# Side-chain recognition between a minibinder and a PemK/MazF toxin

The target is a type II toxin-antitoxin system PemK/MazF family toxin from an unclassified Conexibacter.

Target sequence: MALAHPPRQGEVWCCVLDPVVGSEIAKTRPVLIVSVDEMNVHRARRSIVVPLTSTQRPAGVPIELEVKGVPRVSYAEAYHVRTVSHDRMTTRLGTASQEARRAVSAQLELLTRTA

Starting binder sequence: SLEEQVDKIIEMAKNGESGEKVLMEILFVHMQSDVDDDEFQKVLQDGWQMAREGHSKEEVLVTQARRLKELLEKASQ

Predicted structure:
């Protein structure tokens, strides 16, 4: 099923993901879109995302959403960055703050820097 | 070609470009490809395990890029 428009950078979407080892199996999980919009409109119909979890962990970046039926705070875990087909995305949940987006970007950089 | 893009990405990593930038370029090549999502996810996760084991970030990113290139070559046969 095609989306009305492609996901945009900074948005949070419900996304159907494969089970992740060590977590509760969830068929749907919120994801933060981190790819630039030029990538999001690419013919491949994929975006680069960071999945969110309700579990707070030391490296988790808090993402606040004001959407009915969705937890007010979820946490981005940069270690799980991945590409995901738009076909797996179902519902737009909102947009992360610029502060949260910068914090996630900083964590992506930390994964790739000398400690 | 996508393989040529990977070669450029490897040079970016060796030239000290931002790790986030290099990672995003690797992911963008995968986005454009027919490489299976689960196979590529394993490449990423194995790289993060190398980082936890003390490998340099350059080595991790170069390895992830090289393994993606191998998958690209396999998919094109």
């Amino acid at each position: 099923m095609a989306l009305a428009h492609p996901p945009r950078q900074g948005e949070v979407w419900c996304c159907v993901l494969d089970p992740v080892v060590g977590s509760e199996i969830a068929k749907t999980r919120p994801v933060l879109i981190v790819s630039v919009d030029e990538m999001n409109v690419h013919r491949a119909r994929r975006s680069i995302v960071v999945p969110l979890t309700s579990t707070q962990r030391p490296a988790g970046v808090p993402i606040e959403l004001e959407v009915k039926g969705v937890p007010r705070v979820s946490y981005a875990e940069a270690y799980h960055v991945r590409t995901v087909s738009h076909d797996r995305m179902t519902t737009r949940l909102g947009t992360a703050s610029q502060e949260a987006r910068r914090a996630v970007s900083a964590q992506l950089e930390l994964l790739t820097r000398t400690a | 070609s996508l393989e040529e893009q990977v070669d450029k990405i490897i040079e970016m990593a060796k030239n000290g470009e931002s790790g986030e930038k290099v990672l995003m370029e690797i992911l963008f090549v995968h986005m454009q490809s027919d490489v299976d999502d689960d196979e590529f996810q394993k490449v990423l996760q194995d790289g993060w395990q190398m980082a936890r084991e003390g490998h340099s970030k350059e080595e991790v990113l170069v390895t992830q890029a090289r393994r993606l290139k191998e998958l690209l070559e396999k998919a094109s046969q």

All structures and binding outcomes here are computed predictions, not measurements.

## 1. Positions 24, 31 and 48

The binder changes M to L at position 24, M to L at 31 and W to Y at 48. Against the starting design, this mutant is predicted to bind more weakly. Originally, M24 lies against the target's V34 and I48, M31 nestles among M39, R46, I48 and T83, and W48 covers Y79, L111 and T112. The mutant has no reliable docking position. Shorter or smaller side chains may fill these surfaces poorly, but no single substitution can be blamed.

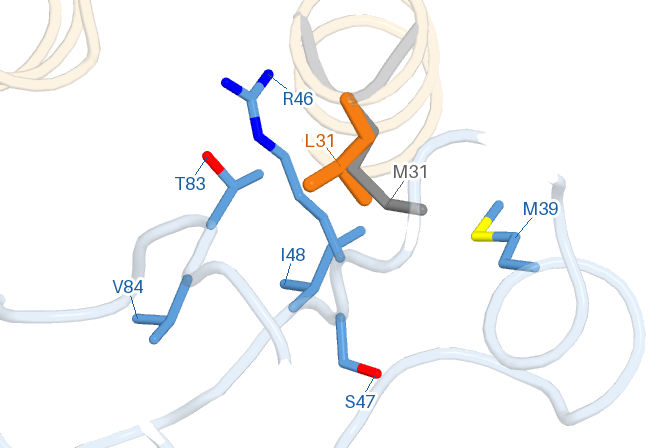
M to L at position 31, overlaid on the earlier pose near the target's M39, R46, I48 and T83, with the old side chain gray, the new one orange and target residues blue. Each close-up shows one of several predicted models, with close polar atoms joined by dashes; some don't hold up in repeat predictions, and the text doesn't count them.

## 2. Positions 52 and 61

Substituting R to Q at position 52 and L to A at 61 appears unfavorable to predicted binding. The binder's R52 only grazes the target's Y79, while L61, in helix 4, rests on T112. No dependable complex emerges. Trimming leucine to a methyl group plausibly removes useful packing, although the two effects are not separated.

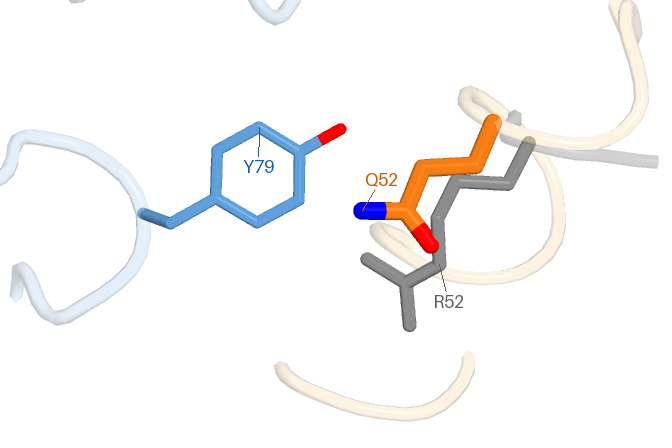
R to Q at position 52, overlaid on the earlier pose beside the target's Y79.

## 3. Positions 30, 52 and 75

According to the structural model, H to Q at position 30, R to K at 52 and A to V at 75 greatly increase binding. In binder helix 2, H30 offered a backbone hydrogen bond to the target's R46, whereas Q30 lies against strand residue T83 and hydrogen-bonds to it. The binder's D37 also engages T83 and its D38 pairs with R82, though some packing on S105 and I48 is lost.

Neither K52 nor V75 holds a steady contact, so glutamine's flexible amide is the likeliest contributor. All three substitutions are carried forward.

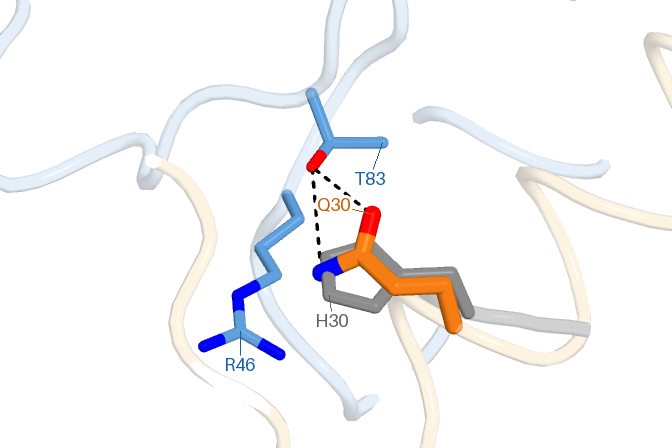
H to Q at position 30, with the target's R46 and T83.

## 4. Positions 28, 33 and 44

The mutant with F to T at position 28, S to D at 33 and L to E at 44 is classed as strongly affinity-reducing in the prediction. In the best design so far, F28 meets the target's M39 and H42, the loop backbone at S33 bonds to R46, and L44 skims V81 and R82. The mutant finds no settled placement. Losing an aromatic ring and charging a hydrophobic position could each contribute.

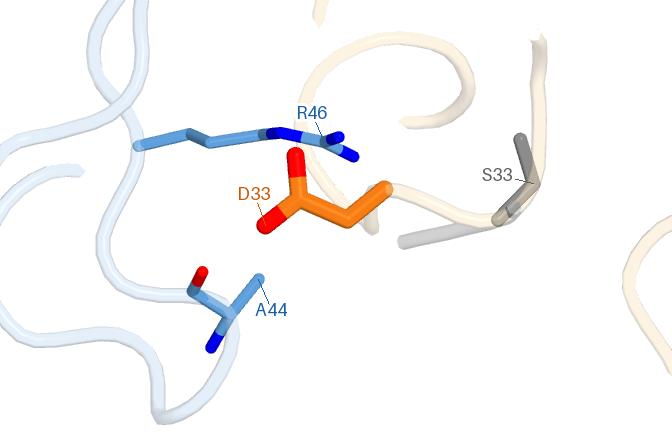
S to D at position 33, overlaid on the earlier pose near the target's A44 and R46.

## 5. Positions 20, 27 and 28

With E to D at position 20, L to K at 27 and F to L at 28, the mutant is expected to bind far more weakly than the best design so far. All three sit in binder helix 2: E20 leans on the target's L108, L27 on I48 and T83, and F28 on M39 and H42. The model cannot place the mutant with confidence. Burying lysine against I48 would be costly, and both other replacements reduce packing surface.

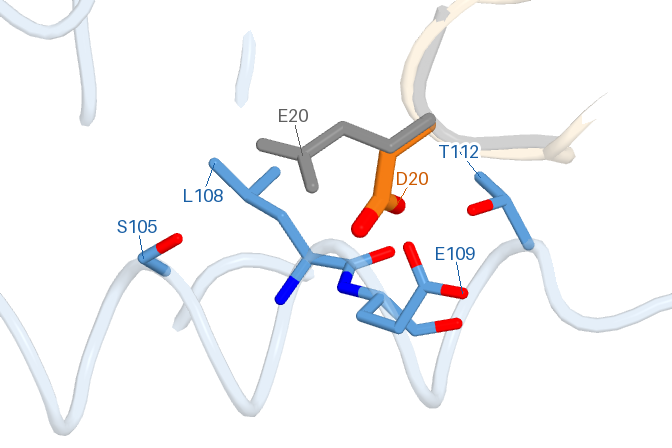
E to D at position 20, overlaid on the earlier pose by the target's S105, L108, E109 and T112.

## 6. Positions 23 and 35

Introducing L to K at position 23 and V to F at 35 seems highly unfavorable to computed binding. The binder's L23 contacts the target's T112, and loop residue V35 just brushes R46. No convincing bound arrangement remains. The lysine may bring charge into a largely nonpolar patch, or the phenyl ring may crowd the loop.

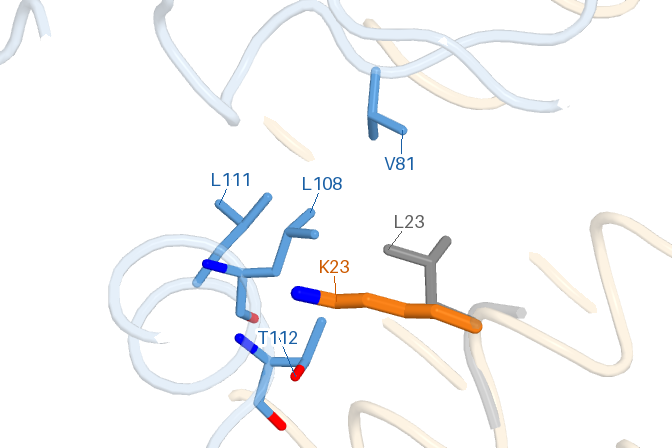
L to K at position 23, overlaid on the earlier pose among the target's V81, L108, L111 and T112.

## 7. Positions 60 and 67

In the structural model, V to T at position 60 and R to K at 67 increase binding. Both lie in binder helix 4, and neither touches the target steadily before or after, so contacts do not explain the gain. Both substitutions join the best design so far.

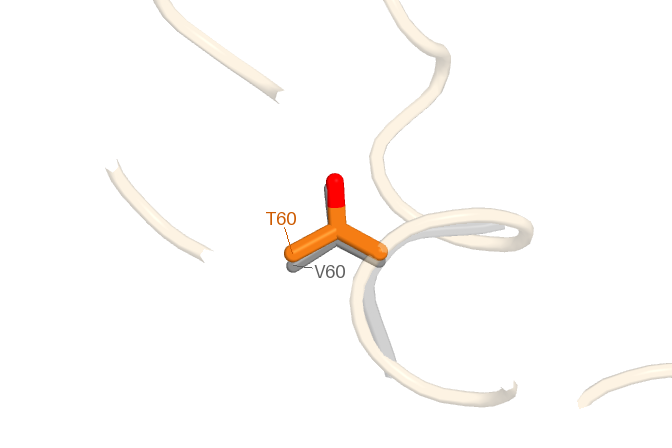
V to T at position 60, with no target residue close enough to be drawn.

## 8. Position 28

The substitution F to K at position 28 is predicted to be affinity-reducing. Phenylalanine spans the target's M39 and H42, but lysine keeps only M39. The binder's Q32 also leaves H42 and its M24 leaves L108, despite new contacts with E109 and I48 elsewhere. A broad ring probably suits this surface better than a narrow, charged chain, consistent with the losing mutants that carry threonine or leucine here.

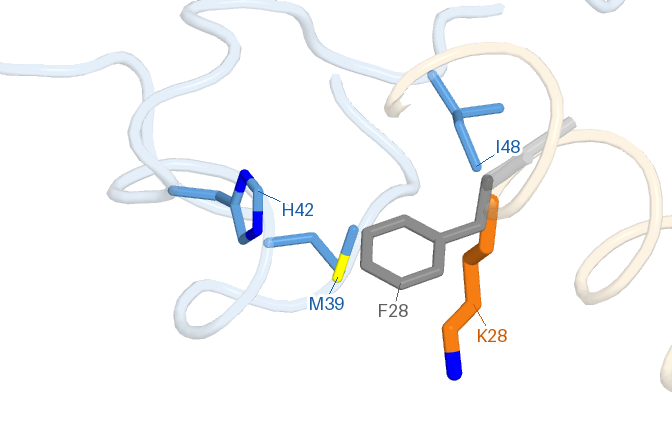
F to K at position 28, with the target's M39, H42 and I48.

## 9. Position 19

Compared with the best design so far, G to H at position 19 gives much weaker predicted binding. G19, at the start of binder helix 2, lightly touches the target's T112 and T114. With histidine, no trustworthy complex forms in the model. Glycine may allow a close approach, or a backbone shape, that a bulky residue cannot.

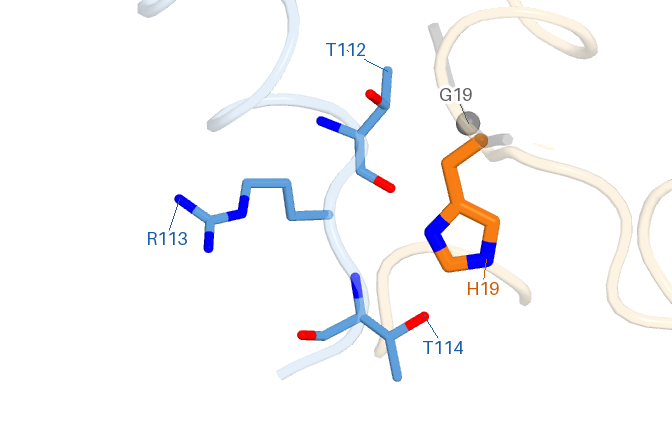
G to H at position 19, near the target's T112, R113 and T114.

## 10. Position 23

On its own, L to S at position 23 looks very unfavorable to predicted binding. The binder's leucine rests on the target's T112, and the serine mutant has no well-defined docking. Since small, neutral serine fares as poorly as the mutant containing lysine, the shared problem may be the loss of hydrophobic bulk.

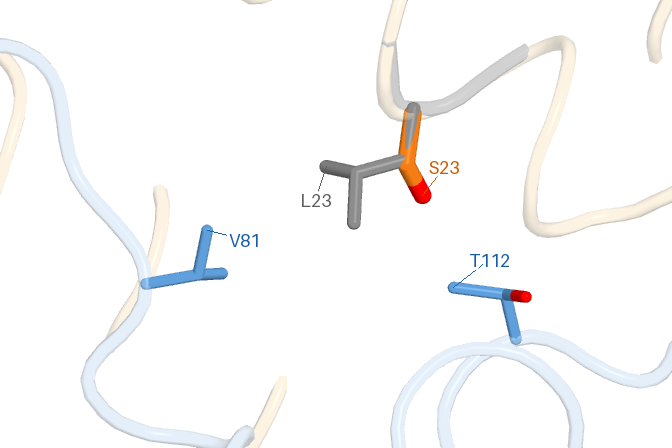
L to S at position 23, overlaid on the earlier pose near the target's V81 and T112.

## 11. Position 30

The model indicates that Q to H at position 30 sharply decreases binding. Restoring the binder's original histidine removes the glutamine that packs and hydrogen-bonds with the target's T83, and leaves the placement uncertain. With K52 and V75 still present, this reversal supports Q30 as a major source of the gain in mutant 3. A rigid ring presumably cannot reach T83 as the amide does.

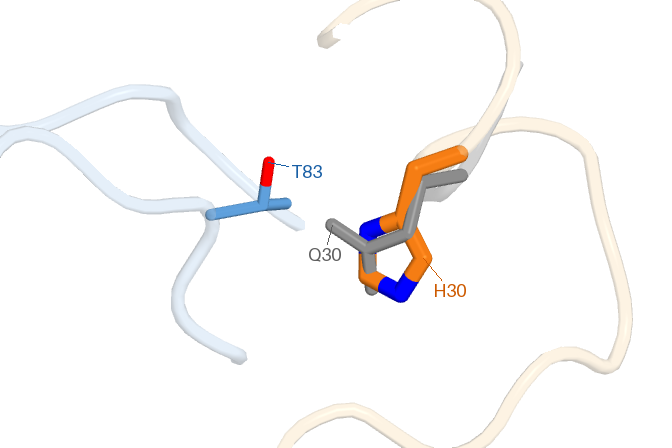
Q to H at position 30, beside the target's T83.

## 12. Positions 44 and 57

Combining L to E at position 44 with K to T at 57 is computed to be strongly affinity-reducing. The binder's L44 barely reaches the target's V81. K57, however, runs along L111 through T114 and donates hydrogen bonds to the backbone of L110 and L111. The mutant has no reliable bound position. Threonine lacks that reach, but E44 also appears in losing mutant 4, so either could be responsible.

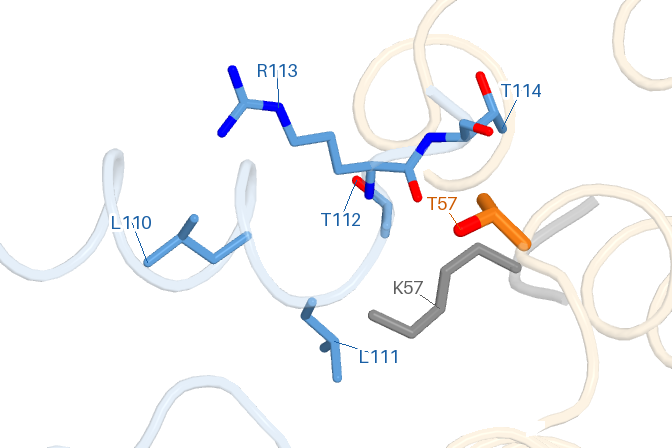
K to T at position 57, overlaid on the earlier pose along the target's L110 through T114.

## 13. Positions 23, 42 and 45

The mutant carrying L to E at position 23, K to E at 42 and Q to E at 45 is predicted to bind far more weakly than the best design so far. The binder's L23 touches the target's T112, Q45 bonds to the backbone of Y79, and K42 has no lasting contact. The model settles on no complex. Losing leucine may suffice, as in mutant 10, and glutamate also lacks glutamine's hydrogen-bond donor.

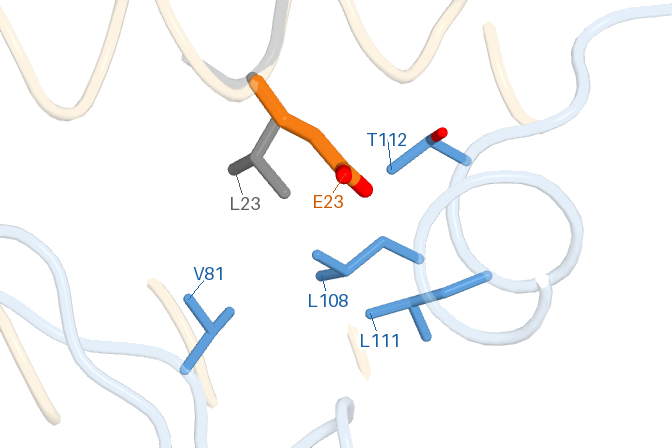
L to E at position 23, overlaid on the earlier pose among the target's V81, L108, L111 and T112.

## 14. Positions 38, 44 and 45

Together, D to E at position 38, L to I at 44 and Q to E at 45 appear unfavorable to modelled binding. All lie in binder helix 3. D38 forms salt bridges with the target's R82 and R88, whereas the longer E38 lands against the like-charged D18. E45 loses the bond to the Y79 backbone, while I44 grazes V81 as leucine did.

Packing on T83 and M39 also diminishes, although the binder's E20 gains contacts. The two misplaced carboxylates are the likelier causes.

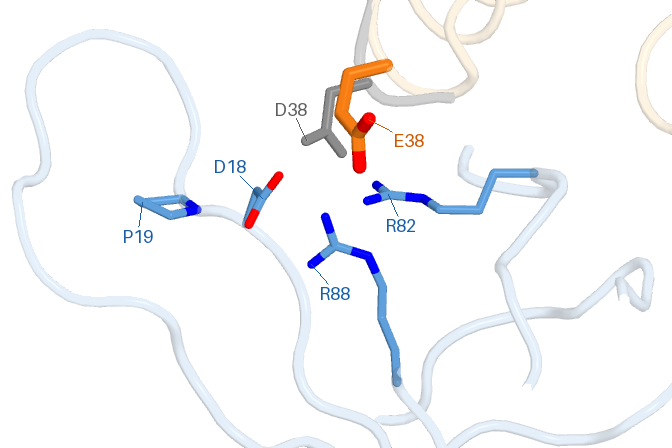
D to E at position 38, with the target's D18, P19, R82 and R88.

## 15. Positions 20, 30 and 31

According to the model, E to D at position 20, Q to K at 30 and M to F at 31 greatly decrease binding. Beforehand, the binder's E20 meets the target's L108, Q30 bonds to T83, and M31 fits against M39 and R46. Afterwards, no credible docking is found. Lysine near R46 could be repelled, phenylalanine may be too rigid and aspartate too short, but their shares are unresolved.

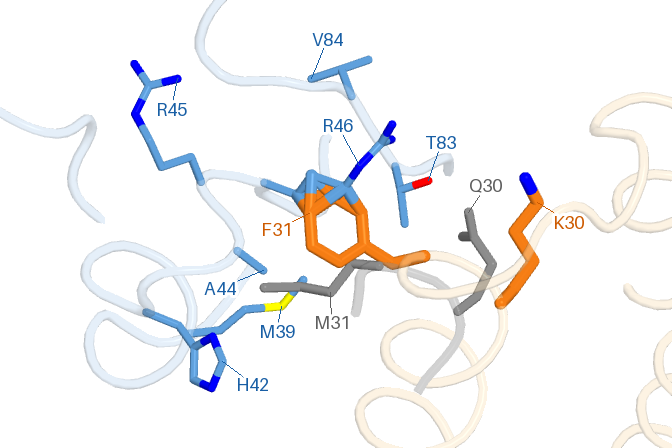
Q to K at position 30 and M to F at 31, near the target's M39, H42, R46 and T83.

## 16. Position 48

The substitution W to F at position 48 is predicted to be strongly affinity-enhancing. In binder helix 3, tryptophan contacts the target's Y79 and L111 and hydrogen-bonds to the Y79 backbone. Phenylalanine gives up that bond, keeps both packing partners and adds V81. The binder's G19 and E20 gain backbone hydrogen bonds with E109, while E20 and L23 lose contacts with T112 and M31 loses its bond to R46.

The smaller, nonpolar ring probably seats better in this hydrophobic patch. Tyrosine, tried only alongside other substitutions, offers no clean comparison. F48 is carried forward.

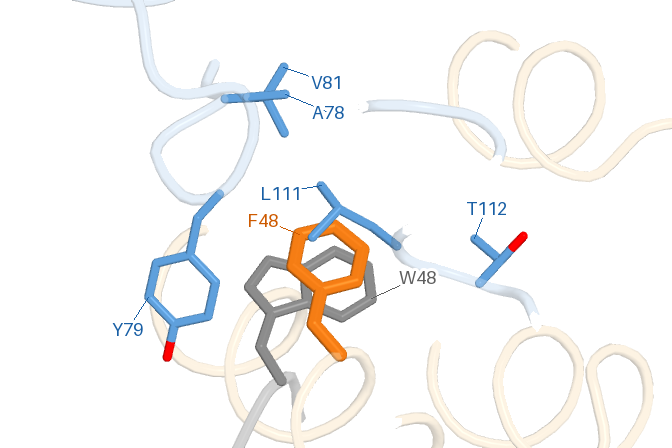
W to F at position 48, with the target's Y79, V81, L111 and T112.

## 17. Position 57

Set against the best design so far, K to I at position 57 yields far weaker predicted binding. The binder's lysine now rests on the target's T112, and isoleucine touches both T112 and R113. Yet G19 and E20 lose their backbone bonds with E109 and F28 leaves H42, while the contacts lost in mutant 16 from E20, L23 and M31 return. A branched side chain, like the threonine tried earlier, may shift the binder into a less favorable seating.

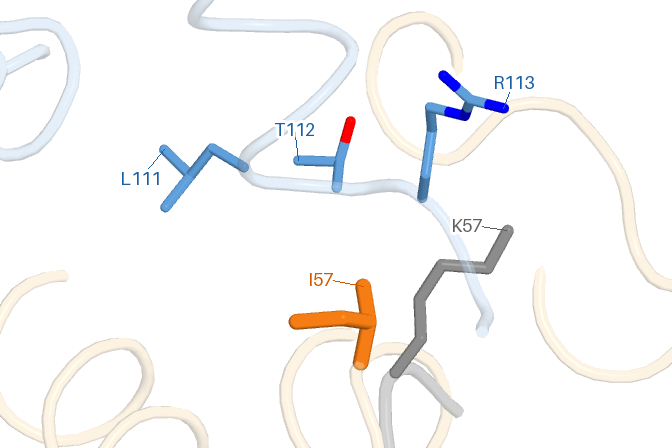
K to I at position 57, with the old binder overlaid on the new pose near the target's L111, T112 and R113.

## 18. Position 20

Tested alone, E to D at position 20 seems severely unfavorable to predicted binding. The binder's glutamate stretches along the target helix, contacting S105, L108 and E109 and hydrogen-bonding to S105. The aspartate mutant cannot be docked reliably. Charge is unchanged, so reach probably matters, and this substitution may also have hurt mutants 5 and 15.

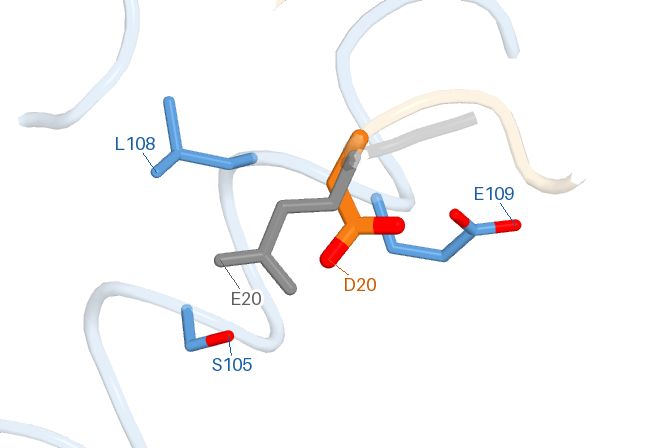
E to D at position 20, with the target's S105, L108 and E109.

## 19. Position 41

In the model, Q to S at position 41 greatly decreases binding. From binder helix 3, glutamine bonds to the backbone of the target's H80 and lies along R82, whereas serine scarcely touches R82. The binder's Q45, L27 and A51 also lose contacts with H80, V81 and T112, respectively. New polar contacts with E109, R46 and R88 do not compensate, suggesting that the long amide anchors this helix.

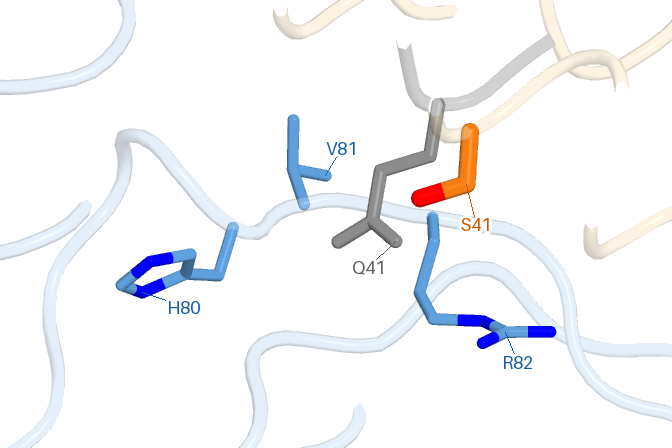
Q to S at position 41, with the target's H80, V81 and R82.

## What the target wants from a binder

The best design overall is mutant 16, with a confidently modelled interface and far stronger predicted binding than the start. It carries H to Q at position 30, W to F at 48, R to K at 52, V to T at 60, R to K at 67 and A to V at 75.

Final binder sequence: SLEEQVDKIIEMAKNGESGEKVLMEILFVQMQSDVDDDEFQKVLQDGFQMAKEGHSKEETLVTQARKLKELLEKVSQ

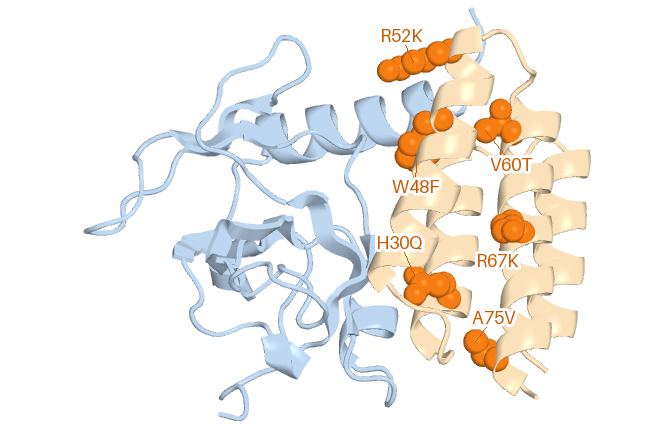
The final complex, with the target pale blue, the binder pale orange and side chains that differ from the start as orange spheres.

The predictions favor phenylalanine at binder position 48, against the target's Y79, V81 and L111, and at 28, against M39 and H42. They also favor leucine at 23, even though its contact with T112 is absent from the final model. The binder's M24, L27, M31 and L61 supply further packing, but were changed only in combinations.

Among polar residues, reach appears decisive. The models prefer glutamine at binder position 30 for the target's T83, glutamine at 41 for the H80 backbone, glutamate at 20 for S105, and lysine at 57 beside T112. Less directly, they support the binder's Q45 for the Y79 backbone, and its D37 and D38 for salt bridges with R46 and R82.

The predictions disfavor bulk in place of the binder's G19, polar replacements at 23 or 28, shorter side chains at 20 or 41, histidine at 30 and branching at 57. Keeping the same charge or adding a local contact is not enough if the side chain no longer fits its part of the target.